# A minibinder for a PPOX class F420-dependent oxidoreductase

A surface that mixes aromatic and aliphatic side chains with amides and charges of both signs poses a double problem. A binder must cover the nonpolar parts while giving partners to any polar groups it takes away from water. Here that surface belongs to a TIGR03667 family PPOX class F420-dependent oxidoreductase from a Chloroflexota bacterium, and the binder is a helical protein of 67 residues. All structures and binding effects below are computed predictions, not measurements, and may be mistaken.

Target sequence: MSDNIHDFEDLIRDSQFAWFTTVRADGQPQPTPVWFIWDGATFVIYSQPQAQKVRNLRANPKVALSFAGDDEGEEYLVVMGHAAIDAQAPAPKDNAAYMAKYSAGIANIDMTPDSFNATFSLAIRITPMRVRGE

Starting binder: MEEKKREIAREVKRLLDELVEKGILTRRSAYTVFIGLGMVFDFEELDEHNEEMVKSAYNYLSGLLKQ

Computed backbone of the complex, before any changes:
């Protein structure tokens, strides 16, 4: 068991998605799958502005990101942290690491960088506070 | 509405599995695509705009089988 997120950078980098858990107004945890990028300090995800996860995190910034490295549960990471809307973050098409990771996926859902930018226009920055993993 | 989401998800999974079986997509790419579509309609209210995006993606993916 490690509590240092930097021990897990390969797992994070190699993961195609994470489970992003936010908390609803009634206290119910709500996990959703997300695309993400890790920059060595924070995570960025992009969302439609009206998504439930956005409403949740505006009311309660406490969130989790969960990564499963394999189907056997032998490698995993849970990041507990705070989410905030980051108006200063680049749009998806201007985030080079994000585009490098997901441009093929964007094309395969029949979108362009421009249409993806227009749809997933809200950047959410997640700052890790505590981690648990193996 | 939940039944419609489950039906759409089943159709998309079937299509992606076929694309992987035919070697058109890797399993990794198919997984990434499925998650990307989940960002559109899973845990969010399915509206006309989101439904249009899912239909557009489905038609694109179906077109790859005809190559």
């Amino acid at each position: 068991m490690s509590d240092n997120i930097h021990d897990f950078e390969d797992l994070i980098r190699d993961s195609q998605f994470a489970w992003f858990t936010t908390v609803r107004a009634d206290g119910q945890p709500q996990p959703t799958p997300v695309w993400f990028i890790w920059d060595g300090a924070t995570f960025v995800i992009y969302s439609q502005p009206q998504a439930q996860k956005v409403r949740n995190l505006r009311a309660n910034p406490k969130v989790a990101l969960s990564f499963a490295g394999d189907d056997e549960g032998e490698e995993y990471l849970v990041v507990m942290g705070h989410a905030a809307i980051d108006a200063q973050a680049p749009a998806p098409k201007d985030n080079a690491a994000y585009m490098a990771k997901y441009s093929a996926g964007i094309a395969n859902i029949d979108m362009t960088p421009d249409s993806f930018n227009a749809t997933f226009s809200l950047a959410i920055r997640i700052t890790p506070m505590r981690v648990r993993g193996e | 509405m939940e039944e419609k989401k489950r039906e759409i998800a089943r159709e998309v999974k079937r299509l992606l599995d076929e694309l992987v079986e035919k070697g058109i997509l890797t399993r990794r790419s198919a997984y990434t695509v499925f998650i990307g579509l989940g960002m559109v309609f899973d845990f969010e209210e399915l509206d006309e705009h989101n439904e249009e995006m899912v239909k557009s993606a489905y038609n694109y993916l179906s077109g790859l089988l005809k190559q």

Each step edits the parent sequence, meaning the best design so far, and is compared with it.

## The faces of binder helices 2 and 3

Step 1 puts glutamate in place of Val40 and phenylalanine in place of Leu61. Val40, in helix 2, grazes the target's Gln48 and Phe120, and Leu61, in helix 3, grazes its Asn108. Scoring the pair suggests much poorer binding, and the edits are dropped. The variant has no reliable docked structure. A charge beside an aromatic ring may be costly, as may extra bulk at 61, but the two effects cannot be separated.

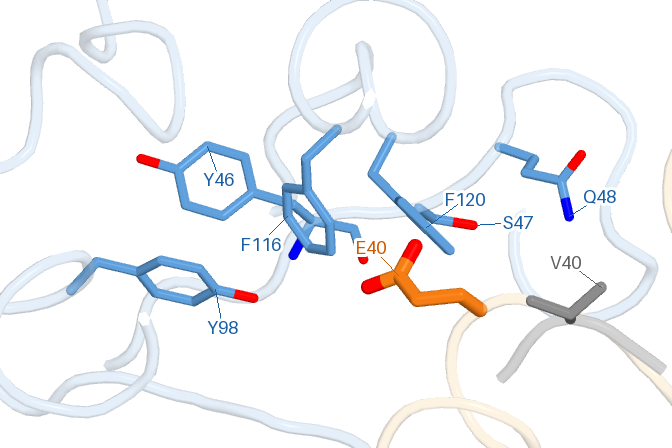
Glutamate in place of Val40, overlaid on the parent's pose near target Gln48 and Phe120, with the old side chain gray, the new one orange and target residues blue. These views use one predicted model apiece and draw its polar contacts as dashes; the text counts only contacts that most of the models share.

Step 2 tries isoleucine in place of Val40, at the same light contact with target Gln48 and Phe120. Swap it in and the design is predicted to be a stronger binder, so it becomes the parent sequence. Ile40 rests against the target's Met111 and Phe120, and its backbone hydrogen-bonds to Gln48. One more carbon probably fills space that valine leaves open, without adding polarity.

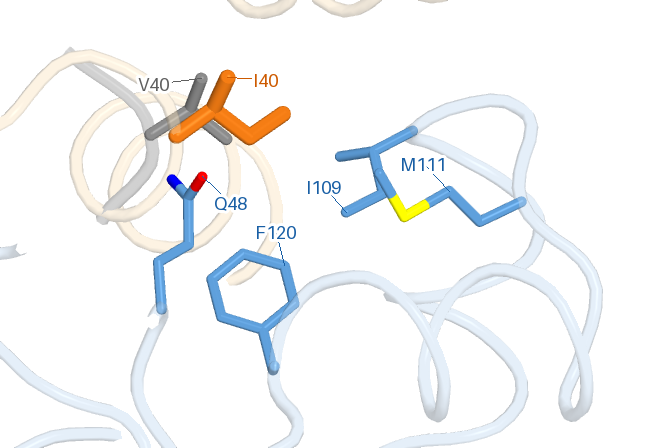
Isoleucine in place of Val40, with target Gln48, Met111 and Phe120.

Step 3 puts glutamate in place of Met39, a helix 2 residue that nestles among the target's Val34, Trp35, Phe116 and Phe120 and bonds to Gln48 through its backbone. The predicted effect is strongly unfavorable, and methionine stays. No credible complex emerges. A carboxylate here would likely shed its water and gain no countercharge, whereas flexible, nonpolar methionine can mold itself to the rings.

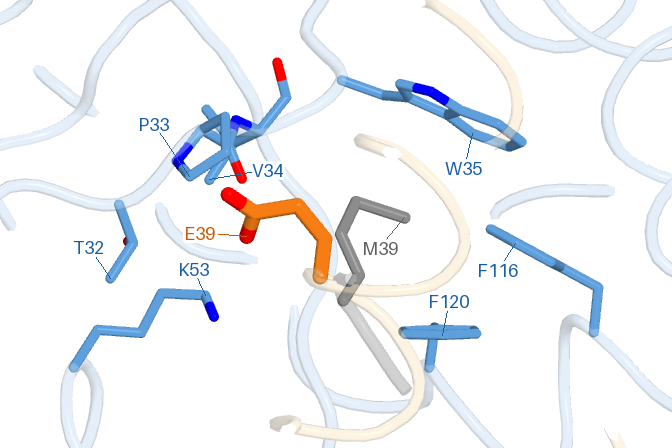
Glutamate in place of Met39, overlaid on the parent's pose among target Val34, Trp35, Phe116 and Phe120.

Step 4 puts leucine in place of Tyr60, which lies against the target's Asn108 and Asp110 from helix 3. With leucine, the binder's modelled hold loosens sharply, and the edit is discarded. The placement on the target becomes uncertain. A broad ring with a polar tip plausibly covers these polar residues better than a shorter, branched hydrocarbon can.

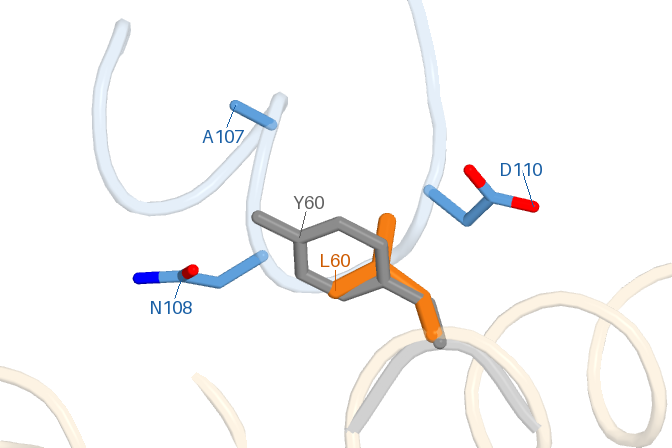
Leucine in place of Tyr60, overlaid on the parent's pose beside target Asn108 and Asp110.

## The binder's loop and the polar rim

Step 5 combines lysine in place of Arg28 with leucine in place of Phe43. Arg28, in helix 2, starts out against the target's Gln16 and hydrogen-bonded to the backbone of Asp14. Phe43, in the loop after that helix, has no stable target contact in the current parent. Carrying both edits, the binder is expected to attach more firmly, and both go forward. Lys28 still lies along Gln16, Leu43 meets target Gln48 and Gln50, and the binder's Asn50 gains a hydrogen bond to Gln48. Better seating around Gln48 is a possible cause, though neither edit can be credited alone.

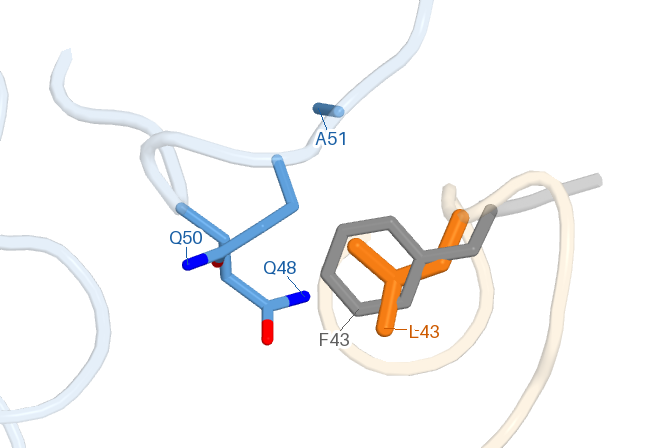
Leucine in place of Phe43, with target Gln48, Gln50 and Ala51.

Step 6 puts glutamate in place of Asp42 and aspartate in place of Glu44. The original loop residues form salt bridges with the target's Lys53 and Arg55, respectively. Computationally, this variant binds far less well than the parent sequence, which is retained. The binder shifts, Glu42 pairs with target Lys62, Asp44 pairs with Arg130, and the binder's Met39 loses its contact with Phe116. Both charges are preserved, so altered reach or loop shape may be responsible.

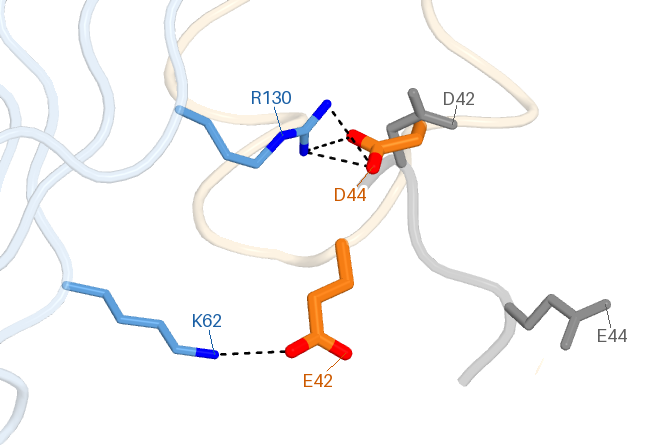
Glutamate in place of Asp42 and aspartate in place of Glu44, with target Lys62 and Arg130 and the parent overlaid on the new pose.

Step 7 puts methionine in place of Ala57, a helix 3 residue touching the target's Ile109. Scoring it suggests essentially unchanged binding, and alanine stays. Met57 also touches Ile109. The binder's His49 and Tyr60 gain hydrogen bonds to target Thr119 and Asn108, but its Leu37 leaves Ile109 and its Ile40 leaves Phe120. The larger side chain seems to trade one set of contacts for another.

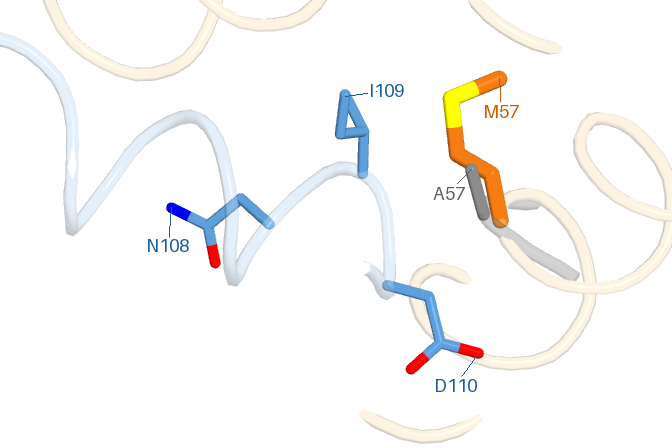
Methionine in place of Ala57, with target Asn108, Ile109 and Asp110.

Step 8 puts glutamate in place of both Leu43 and Ser56. Leu43 rests on the target's Gln48 and Gln50, while Ser56, in helix 3, hydrogen-bonds to its Asp110. Swap these in and the predicted result is a weaker binder, so neither is kept. Glu43 hydrogen-bonds to target Gln30, the binder's Glu44 switches from Arg55 to Arg24, and Glu56 sits close to the like-charged Asp110. Repulsion there and lost packing in the loop could both contribute.

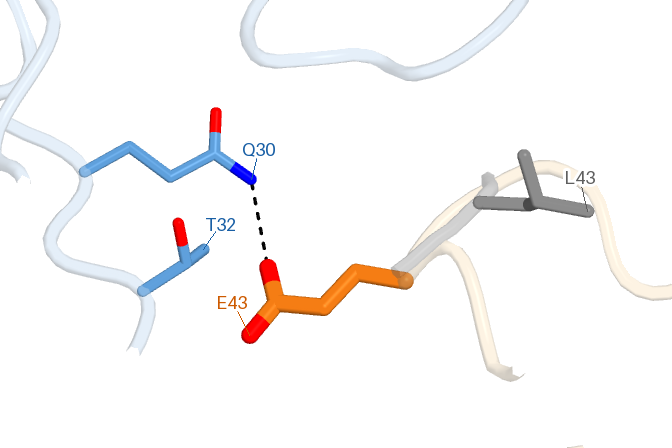
Glutamate in place of Leu43, with target Gln30 and Thr32 and the parent overlaid on the new pose.

## The margins of the contact surface

Step 9 puts glutamine in place of Leu61, which only brushes the target's Asn108. The computed effect is highly unfavorable, and leucine remains. The binder docks differently, with Gln61 just reaching target Glu72. The small original contact hardly explains this. Leucine may instead support the binder's own helix packing, which could also be upset by the phenylalanine of step 1.

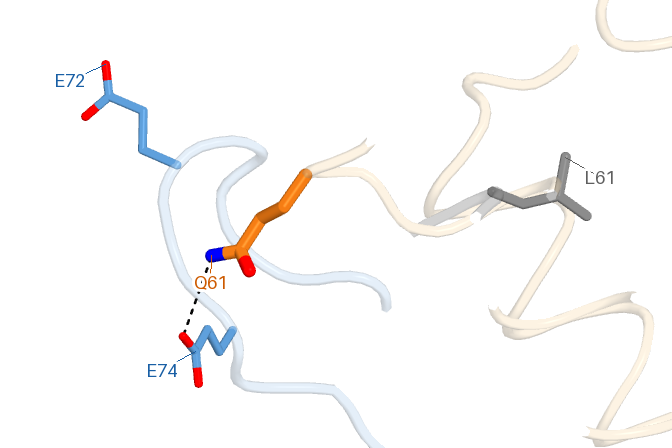
Glutamine in place of Leu61, with target Glu72 and Glu74 and the parent overlaid on the new pose.

Step 10 puts leucine in place of Phe41, a residue at the end of helix 2 with no lasting target contact. With leucine, the predicted hold tightens, and this variant becomes the parent sequence. Leu41 has no lasting contact either, so the contacts do not account for the gain. An indirect effect on the helix or the adjoining loop is possible.

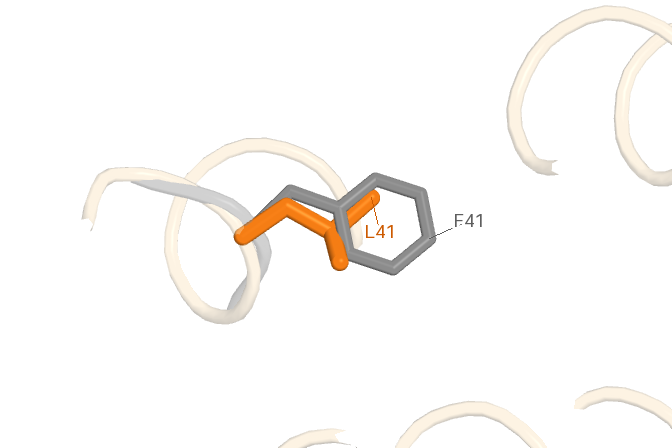
Leucine in place of Phe41, with no target residue near enough to draw.

Step 11 combines proline in place of Thr32 with glutamine in place of Met53. The binder's Thr32, in helix 2, lies against target Trp35 and Tyr102 and makes a backbone hydrogen bond to Trp35. Met53, in helix 3, touches target Thr119. Carrying the pair, the binder is expected to attach much less firmly, and both edits are dropped. Pro32 keeps the Trp35 contacts and touches Gln16, but loses Tyr102. Gln53 meets target Met111 and hydrogen-bonds to the backbones of Ile109 and Asp110, while the binder's His49 bonds to Thr119. Proline may strain the helix, or glutamine's new bonds may not repay the cost of leaving water.

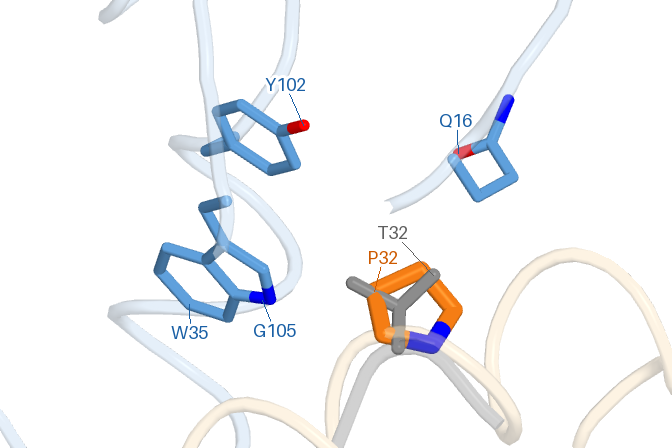
Proline in place of the binder's Thr32, with target Gln16, Trp35 and Tyr102.

Step 12 puts asparagine in place of Glu44, the loop residue paired with the target's Arg55. Computationally, the variant binds comparably to the parent sequence, which keeps its glutamate. Asn44 hydrogen-bonds to target Gln52 instead. The salt bridge thus appears dispensable when another polar contact replaces it, perhaps because water weakens charge pairs at the rim.

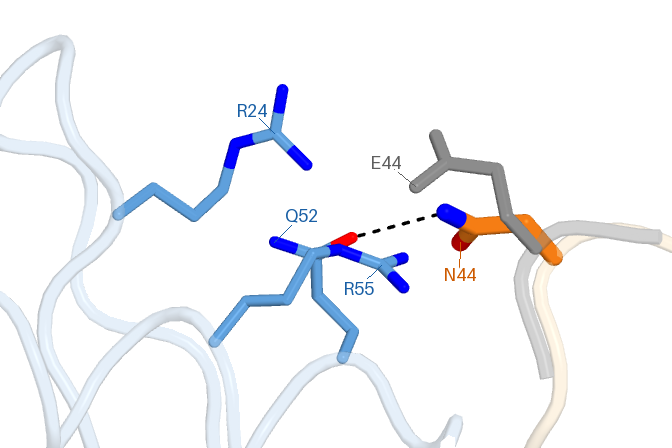
Asparagine in place of Glu44, with target Arg24, Gln52 and Arg55.

## Around the target's Gln16, Trp35 and Thr119

Step 13 puts serine in place of Lys28, which lies along the target's Gln16. Scoring this edit suggests far poorer binding, and lysine stays. Ser28 finds no consistent partner, and the binder shifts on the target. Arginine and lysine both reach Gln16, so length, positive charge or both probably help to locate this end of helix 2.

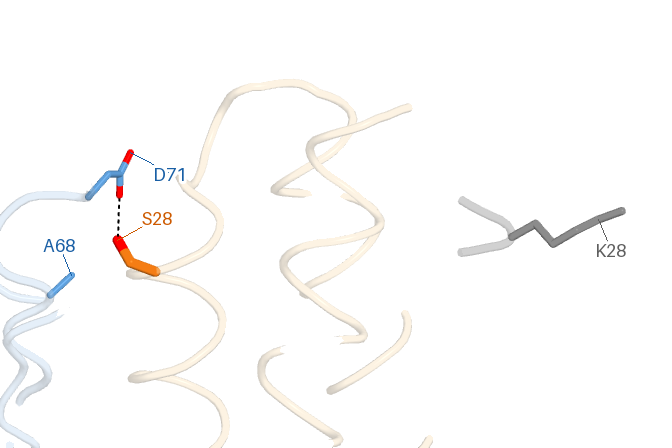
Serine in place of Lys28, with target Ala68 and Asp71 and the parent overlaid on the new pose.

Step 14 combines tyrosine in place of Lys5 with arginine in place of Ile35. Lys5, in helix 1, makes no regular target contact, whereas Ile35, in helix 2, fits against the target's Phe17, Pro33, Val34 and Trp35. Swap in both and the design is predicted to be a much weaker binder, so the parent is unchanged. No dependable binding mode is found. A long, charged arginine on this nonpolar patch is the likelier cause, although tyrosine is not tested separately.

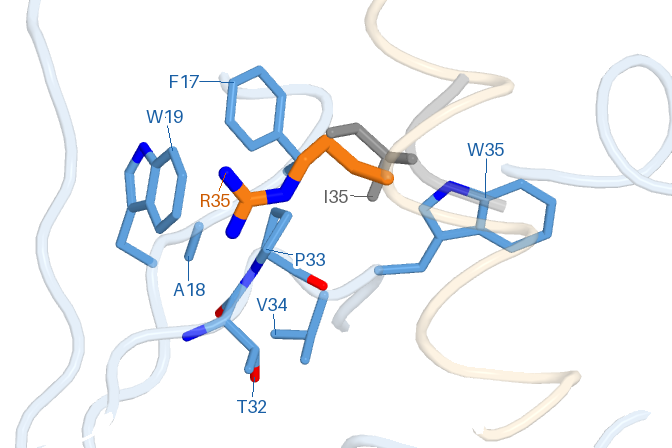
Arginine in place of Ile35, overlaid on the parent's pose near target Phe17, Pro33, Val34 and Trp35.

Step 15 puts leucine in place of Met53, at its contact with the target's Thr119. The edit has little or no predicted effect, and methionine is retained. Leu53 leans on target Met111 instead, so two similar nonpolar side chains apparently serve about equally well through different neighbors.

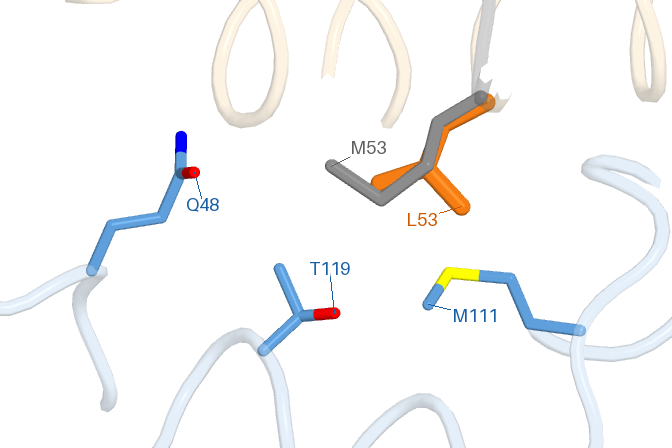
Leucine in place of Met53, with target Gln48, Met111 and Thr119.

Step 16 combines valine in place of Thr32 with arginine in place of Glu44. The binder's Thr32 contacts target Trp35 and Tyr102, and Glu44 pairs with target Arg55. With these edits, the modelled hold loosens greatly, and both are discarded. The complex has no well-defined arrangement. Valine resembles threonine in shape but lacks its hydroxyl, and arginine would bring a positive charge toward Arg55. Either change could be responsible.

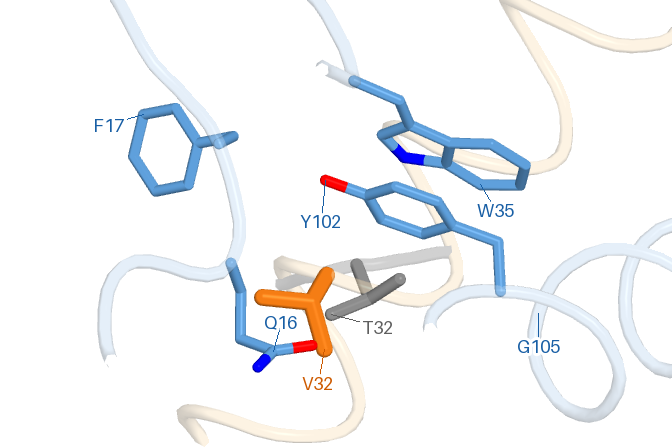
Valine in place of the binder's Thr32, overlaid on the parent's pose near target Gln16, Trp35 and Tyr102.

## The interface as a whole

The best design comes from step 10 and carries lysine in place of Arg28, isoleucine in place of Val40, and leucine in place of both Phe41 and Phe43. It is predicted to bind far better than the starting binder, with a confidently modelled interface.

Final binder: MEEKKREIAREVKRLLDELVEKGILTRKSAYTVFIGLGMILDLEELDEHNEEMVKSAYNYLSGLLKQ

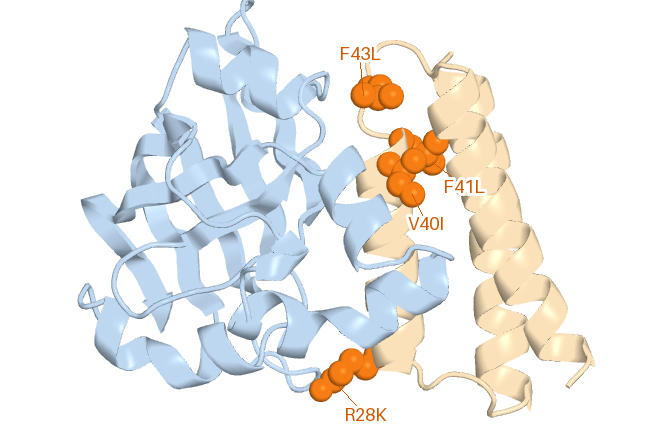
The final complex, with the target pale blue, the binder pale orange and the side chains that differ from the start as orange spheres.

The predictions favor a nonpolar face on binder helix 2, with Ile35 against the target's Phe17 and Pro33 to Trp35, Met39 among its aromatic rings, and Ile40 reaching Phe120. Binder Val33 and Leu37 extend this face to target Asn108 and Ile109. Position 28 favors a long, basic side chain beside target Gln16. Threonine is the safest choice at 32, though its replacements appear only alongside other edits.

On helix 3, the predictions favor tyrosine at 60, leucine at 61 and a small hydrogen-bond donor at 56, facing target Asp110. Position 53 accepts methionine or leucine, and 57 accepts alanine or methionine. In and beside the loop, the favored arrangement has leucines at 41 and 43, aspartate near target Lys53 at 42, and glutamate or asparagine at 44.

The modelling argues against charges on the nonpolar face, most clearly at 39, and against serine at 28, leucine at 60 or glutamine at 61. With less certainty, it also disfavors proline within helix 2 and like charges facing the target's Asp110 or Arg55.